# Side-chain changes in a nanobody designed against a lamin tail domain-containing protein

Target, a lamin tail domain-containing protein from Halobacteriales: MTNDQERVHPTTLVLDEIHENPADRDAHHLNEEFVAFENDGPLPLAIGGWTVADESGAEYRFPKGTSLEAGERLVLRSGSGTDTDSTLYWSASEPVWANPGDTVVVRDAEGRVRIRESYNE

Starting nanobody, numbered sequentially rather than by an antibody scheme: QVQLQESGGGLVQAGGSLRLSCAASGTISSINKMGWYRQAPGKERELVASILSSGIINYADSVKGRFTISRDNAKNTVYLQMNSLKPEDTAVYYCAVRLERSTPYTYGKVYWGQGTQVTVSS

This is the structural model for those sequences.
């Protein structure tokens, strides 16, 4: 079994902020849960077709054409809404990011890991 | 490892100015991002301004034209000049830094300050 897709491959996409699961669980409060990404490199970064997942395997796929200019920040909220240039919506039916801790895994369009970050809360 | 010391908060009248400072000390390799966040009671913490080591700057829309972020890399210090302050700028302001990644298997660790209160009275 090759581990090439499971190795962390270099990228300028960084995990900037995690706001995990709030106390209330209805759909209006799911949007208080989010992860924020940033492109910390000097060039635009195309991320269409990249995926974001947690340890349980819940998966979000960035829409075709998604890109981040140098220094640009993008928020992925867990609940529902209308996507903008700076905020995307997972449309999950329940919380994604566990309060005691979880691992954020981002894969590129070829399935290679670009981010693997764990947090403890 | 890394300690952040904020200063410059306080009480100011609307239309006034404050300058926040945050110095990073301790065992520091390289700092990629330095930034200021704020949280008002009952509200979500929000990005106010950030500056990358490349010089790229971001501001929240609500502060553009009024606030200016800058950094002094030799002192590992970030500043926030806040002009034309409004009561809605009242919040606890937090300094945060994100270190450069040293390997592809780690992310740049983020450190947070304790916060400094800014109160803008009418």

All structures and outcomes described here are computed predictions, and none has been tested experimentally.

## CDR3 beside target Glu117

The first mutant carries Y107L in CDR3. In the starting design, which is the initial incumbent, Tyr107 rests against target Glu117 and hydrogen-bonds to it through the backbone. The predicted outcome is essentially no change in affinity, so the starting design stays. Leu107 keeps these interactions and also reaches target Val14 and Leu15, but the added nonpolar contact apparently does no more than make up for the lost ring.

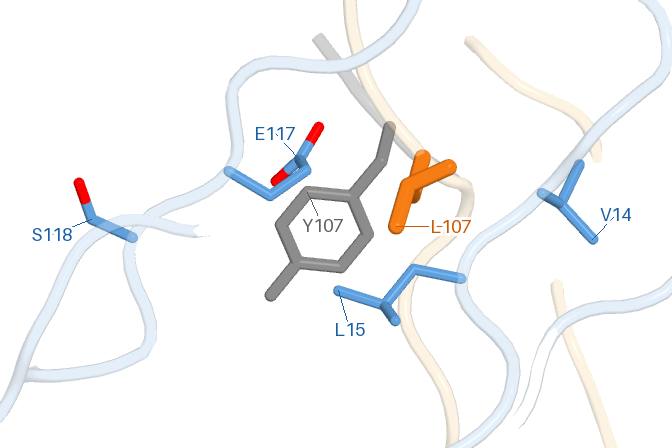
Y107L near target Val14, Leu15, Glu117 and Ser118, with the old side chain in gray, the new one in orange and target residues in blue. Dashes in these pictures mark polar contacts in a single prediction; some don't hold up in repeat predictions, and the text doesn't count them.

Y107M replaces the same tyrosine, lying against target Glu117, with methionine. Predicted binding moves upward, and this mutant becomes the incumbent. Met107 retains the backbone hydrogen bond and lies against target Leu15 and Glu117. Leucine reaches these residues too, so the advantage probably comes from fit: a flexible, unbranched side chain may follow the surface of the target's strands more easily.

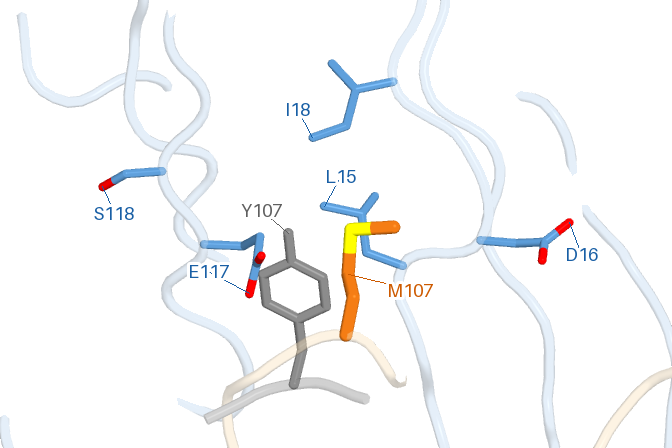
Y107M with target Leu15, Asp16, Ile18, Glu117 and Ser118.

## The acidic patch at target Asp16 and Glu38, and its surroundings

K33N alters a CDR1 lysine that forms salt bridges with target Asp16 and Glu38, while sitting near the like charge of target Arg73. Our model suggests that the change severely hinders recognition of the target, and Lys33 is kept. The mutant cannot be placed reliably on the target. Asparagine is short and neutral, and losing the salt bridges presumably costs far more than is gained by easing repulsion from Arg73.

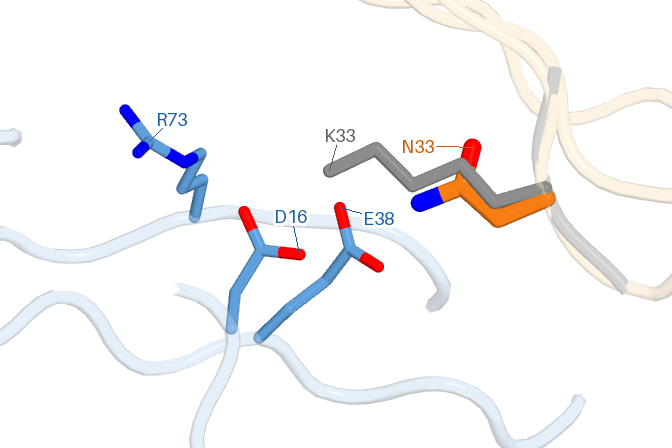
K33N laid onto the earlier design's pose, with target Asp16, Glu38 and Arg73.

The next mutant combines I56A and Y105F. Ile56 in CDR2 lies on the target loop at Ala70 and Gly71, and Tyr105 in CDR3 contacts target Val8. The computed call is no real difference, and neither change is adopted. Ala56 only grazes the loop, while binder Leu52 gains contact with Gly71 and Phe105 meets both Val8 and Pro10 of the target. Small gains may offset a small loss, or each change may simply matter little.

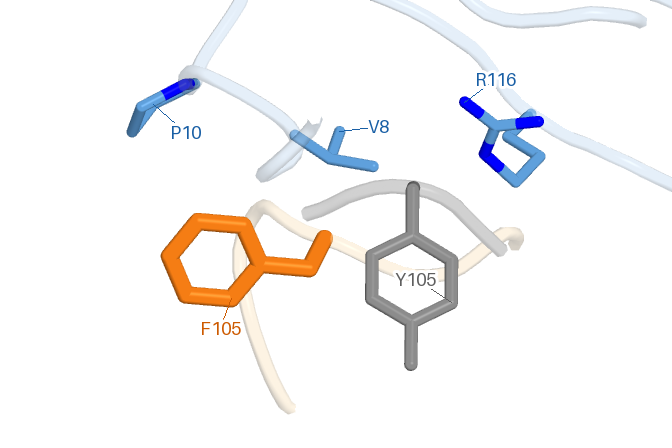
Y105F with target Val8, Pro10 and Arg116.

K33W and I56L together replace the lysine that bridges target Asp16 and Glu38 and the isoleucine on target Ala70 and Gly71. The binder bearing them is predicted to engage the target far less tightly than the incumbent does, and it is set aside. No dependable binding arrangement emerges. Given K33N, the loss of charge at position 33 is the likelier cause, although a contribution from Leu56 cannot be excluded.

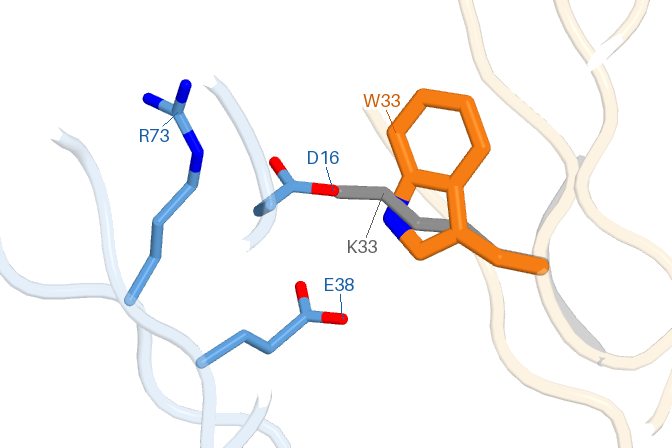
K33W superimposed on the earlier design's pose, beside target Asp16, Glu38 and Arg73.

R98M changes a CDR3 arginine that also forms salt bridges with target Asp16 and Glu38. The predicted outcome is a large loss of affinity, so Arg98 remains. The mutant's position on the target is uncertain. Methionine preserves much of arginine's length but lacks its charge and hydrogen-bond donors, which suggests that these carboxylates need positive partners from both CDR1 and CDR3.

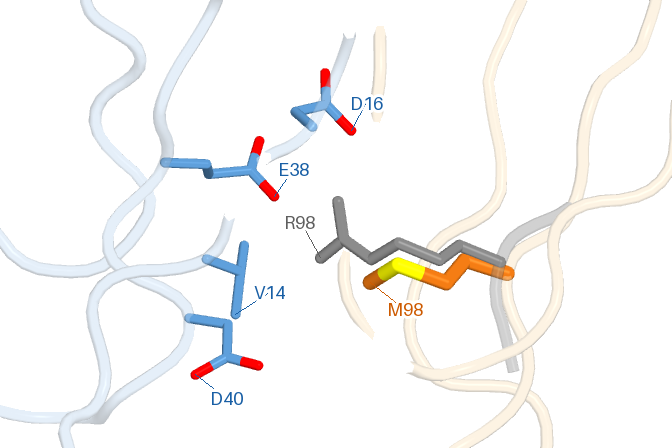
R98M laid onto the earlier design's pose, with target Val14, Asp16, Glu38 and Asp40.

V110S puts a small polar residue near the end of CDR3, where Val110 has no consistent contact with the target. Predicted binding moves sharply upward, and V110S joins Y107M in the incumbent. Ser110 itself only brushes target Asp16, but contacts shift elsewhere. Binder Arg101 leaves target Val14 and Asp40 for a salt bridge with target Glu117, while binder Ile56 and Asn58 gain packing against target Gly41 and Gly71, respectively. The benefit therefore seems indirect, perhaps because serine lets CDR3 and the nanobody as a whole settle differently.

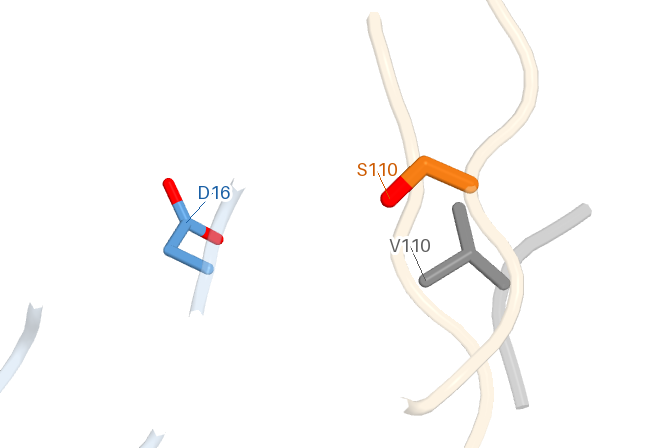
V110S beside target Asp16.

## The CDR loops along the target's strands

P104Y and T106K change CDR3 residues that each make only marginal contact with target Glu117. Our model suggests that the pair strongly hinders recognition, and neither is kept. Tyr104 hydrogen-bonds to the backbone of target Val8 and lies against target His9 and Pro10. Lys106 forms no salt bridge with Glu117 despite its charge, and binder Arg101 loses the one it had. Removing the proline may loosen a useful loop shape, though the effects of the two changes cannot be separated.

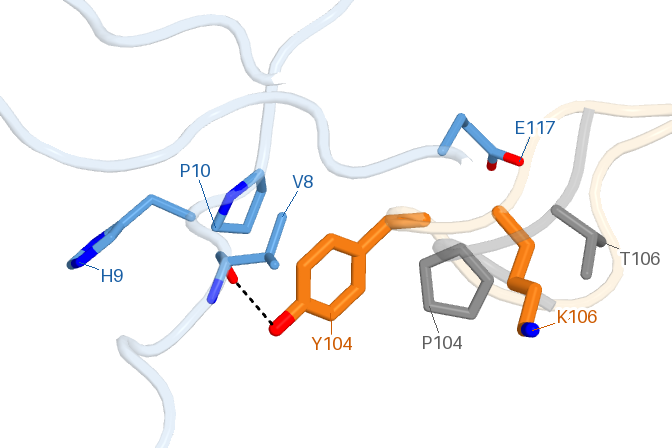
P104Y and T106K with target Val8, His9, Pro10 and Glu117.

N58Q lengthens a CDR2 side chain that rests on target Gly71 and hydrogen-bonds to its backbone. The computed call is worse, and Asn58 stays. Gln58 contacts target Gly71 and Glu72 but lacks the hydrogen bond. Elsewhere, binder Tyr37 gains a hydrogen bond to target Asp16, and the salt bridge from binder Arg101 to target Glu117 disappears. The extra methylene probably carries the amide past the position that suits the target backbone.

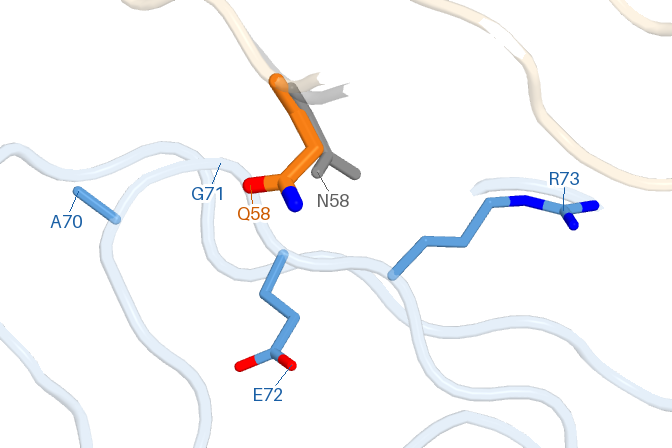
N58Q with target Ala70, Gly71, Glu72 and Arg73.

M107F places an aromatic ring where the incumbent's methionine now lies across target Leu15, Glu17 and Ile18. The binder bearing it is expected to engage the target less tightly than the incumbent does, so Met107 is retained. Phe107 contacts target Leu15, Ile18, Glu117 and Tyr119 and makes a backbone hydrogen bond to Glu117, while binder Ile56 loses contact with target Gly41. As with leucine, touching more of the target is no guarantee of benefit. A rigid ring may fit here only by shifting the rest of the binder.

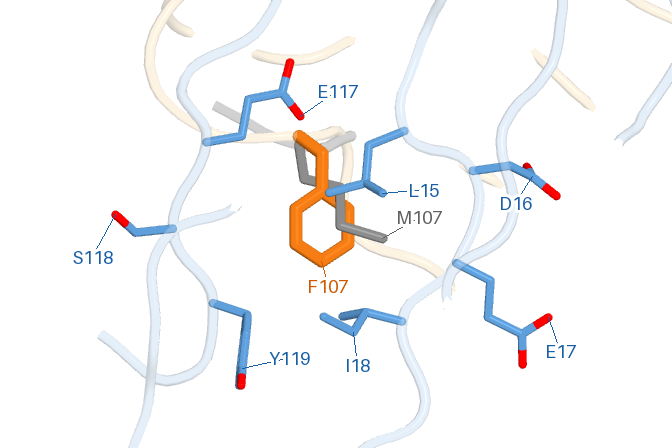
M107F with target Leu15 to Ile18 and Glu117 to Tyr119.

K33P substitutes proline for the CDR1 lysine paired with target Asp16 and Glu38. The predicted outcome is a large loss of affinity, and the incumbent is unchanged. The modelled complex is too uncertain to yield contacts. Proline may distort the backbone, but the simplest explanation is the one shared with asparagine and tryptophan: none offers a positive charge to the acidic patch.

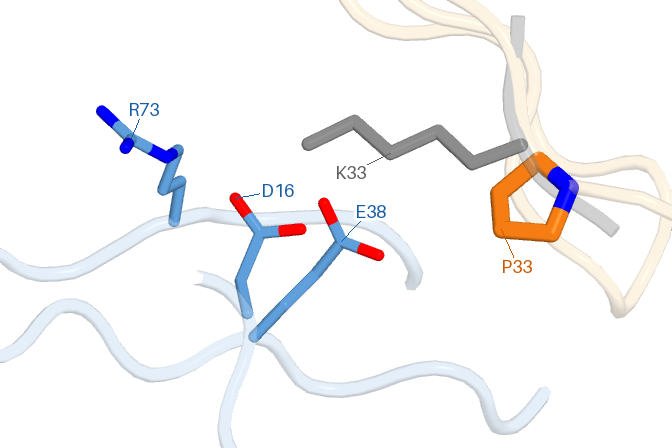
K33P placed on the earlier design's pose, near target Asp16, Glu38 and Arg73.

Y105W and T106I alter neighbouring CDR3 residues. In the incumbent, Tyr105 skims target Val8, Arg116 and Glu117, and Thr106 only just reaches Glu117. The direction of predicted binding is upward, and both changes are carried forward. Trp105 and Met107 now form backbone-to-backbone hydrogen bonds with target Ser118, while Ile106 makes little contact. Binder Arg101 also gains packing against target Glu117, and framework Trp112 against target Glu17. The pair may favor an extended stretch of CDR3 that aligns with the target strand, but neither change can be credited alone.

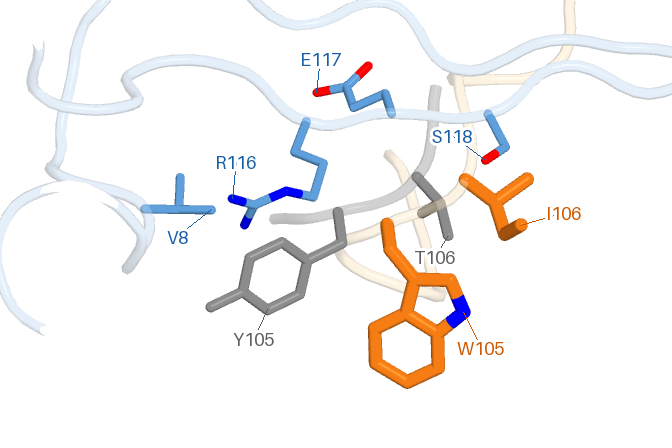
Y105W and T106I with target Val8, Arg116, Glu117 and Ser118.

## Around the target loop at Asp40

N32S and S110P change a CDR1 asparagine that hydrogen-bonds to target Asp40 and the CDR3 serine that brushes target Asp16. Our model suggests that together they greatly hinder recognition, and both are discarded. The mutant has no well-defined placement on the target. Ser32 may be too short to reach Asp40, or Pro110 may prevent the loop shape that serine allows, and this pairing cannot distinguish between the two.

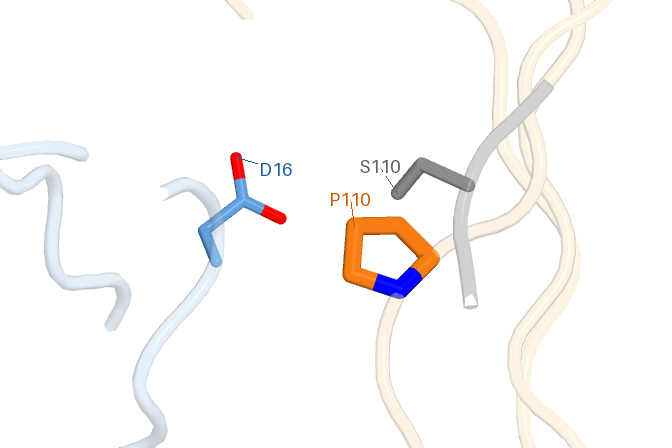
S110P beside target Asp16.

L52R introduces a positive charge in CDR2, where Leu52 rests against target Asp40. The computed call is much worse, so Leu52 stays. Arg52 does form salt bridges with target Glu38 and Asp40, but binder Asn32 loses its hydrogen bond to Asp40 and binder Trp112 loses contact with target Glu17. Binder Lys33 and Arg98 already serve this acidic surface, so another large cation may crowd the existing network.

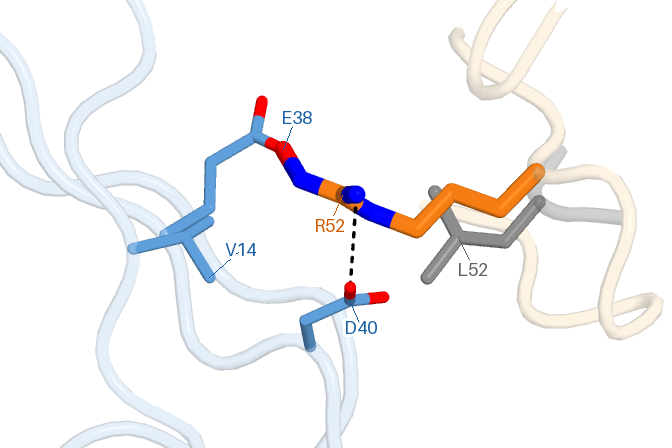
L52R with target Val14, Glu38 and Asp40.

L52Q exchanges the same leucine on target Asp40 for a neutral, polar residue. The binder bearing it is predicted to engage the target far less tightly than the incumbent does, and the change is dropped. No trustworthy complex is obtained. Because glutamine is uncharged, excess charge cannot be the whole explanation at this position, and leucine's compact, nonpolar shape is probably what matters.

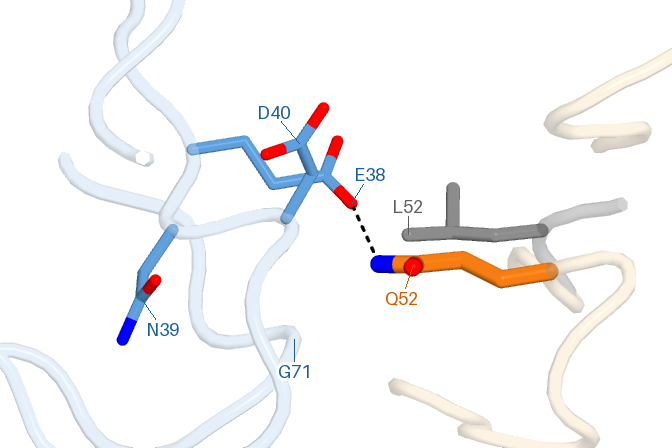
L52Q with target Glu38, Asn39, Asp40 and Gly71.

L52S and P104V shorten the side chain on target Asp40 and replace the CDR3 proline that lightly contacts target Arg116 and Glu117. The predicted outcome is a large loss of affinity, and the incumbent stands. The binder's placement is again unresolved. The result is consistent with a need for leucine at position 52, although losing the proline's constraint on the loop may also contribute.

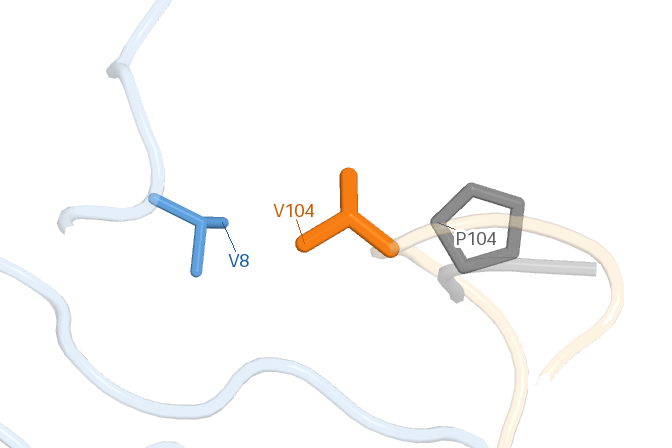
P104V with target Val8.

## Flanking positions in CDR2 and CDR3

I57L moves the branch point of a CDR2 side chain that scarcely reaches target Ala70. Predicted binding shows no clear movement in either direction, and Ile57 is kept. Leu57 makes only glancing contact with target Ala70 and Gly71. The position seems too peripheral for such a conservative exchange to matter.

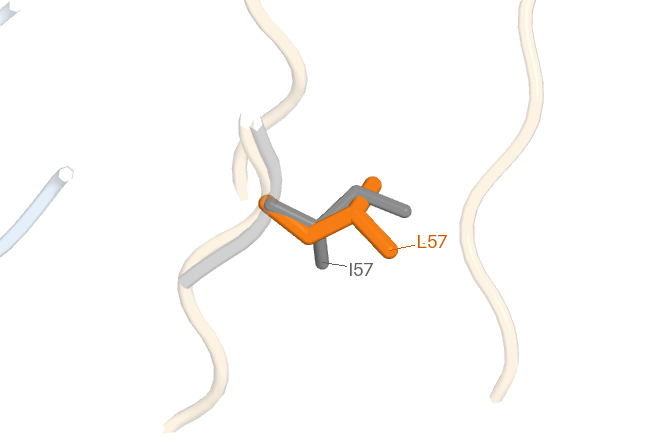
I57L, with no target residue close enough to be drawn.

I106F and K109I both fall in CDR3, where Ile106 grazes target Glu117 and Ser118 and Lys109 has no persistent target contact. Our model suggests that the combination severely hinders recognition, and it is not adopted. Phe106 hardly engages the target, whereas Ile109 lies against target Asp16 and pairs with its backbone, and binder Tyr37 gains a hydrogen bond to the same aspartate. However, binder Arg98 loses a salt bridge with target Asp40, and binder Ile56 comes away from target Gly41 and Pro42. The binder may be drawn toward Asp16 at the expense of that loop, though which change is responsible is unknown.

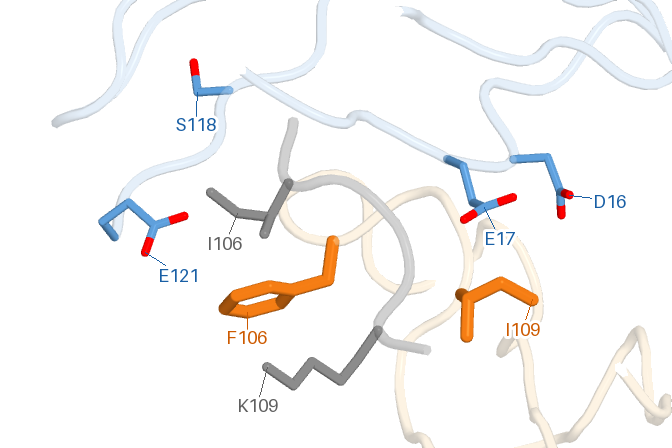
I106F and K109I with target Asp16, Glu17, Ser118 and Glu121.

## The interface as a whole

The best design carries Y105W, T106I, Y107M and V110S. Its interface is modelled with confidence, and it is predicted to bind far better than the starting nanobody.

Final sequence: QVQLQESGGGLVQAGGSLRLSCAASGTISSINKMGWYRQAPGKERELVASILSSGIINYADSVKGRFTISRDNAKNTVYLQMNSLKPEDTAVYYCAVRLERSTPWIMGKSYWGQGTQVTVSS

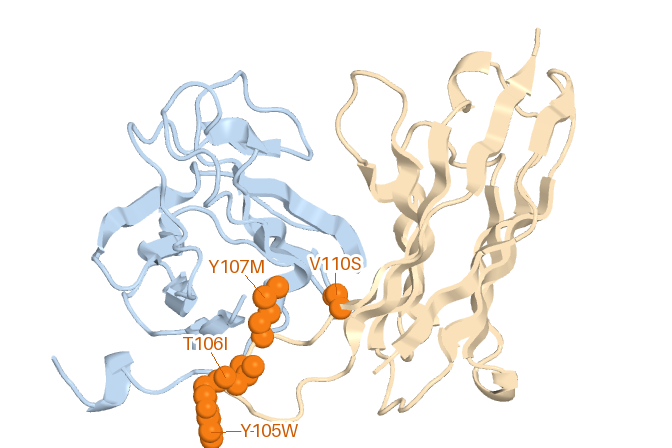
The whole final complex, with the target in pale blue, the binder in pale orange and the side chains that differ from the start as orange spheres.

The predictions favor a binder that meets the target's acidic patch with long, positively charged side chains: Lys33 against Asp16 and Glu38, and Arg98 against these and Asp40. Next to them, they favor nonpolar Leu52 on target Asp40, which also receives a hydrogen bond from binder Asn32, and the short amide of Asn58 at the backbone of target Gly71. Binder Ile56 covers target Gly41, Pro42 and Ala70, although alanine is tolerated there in one earlier combination. Further salt bridges join binder Arg101, Glu44 and Arg45 to target Glu117, Arg77 and Glu17, respectively, but no mutant tests these directly.

In CDR3, the predictions favor flexible methionine at 107 over target Leu15, Glu17 and Ile18, and small, polar serine at 110. They also favor Trp105 together with Ile106, a combination in which the loop's backbone pairs with target Ser118.

They disfavor removing the charge at binder position 33 or 98, placing a polar or charged residue at 52, lengthening the amide at 58 and replacing Met107 with an aromatic ring. Replacing Pro104, Asn32 or Lys109, or putting proline at 110, also warrants caution, although each is seen only alongside another change. Across this surface, a new contact is a poor guide to predicted affinity unless the existing contacts survive with it.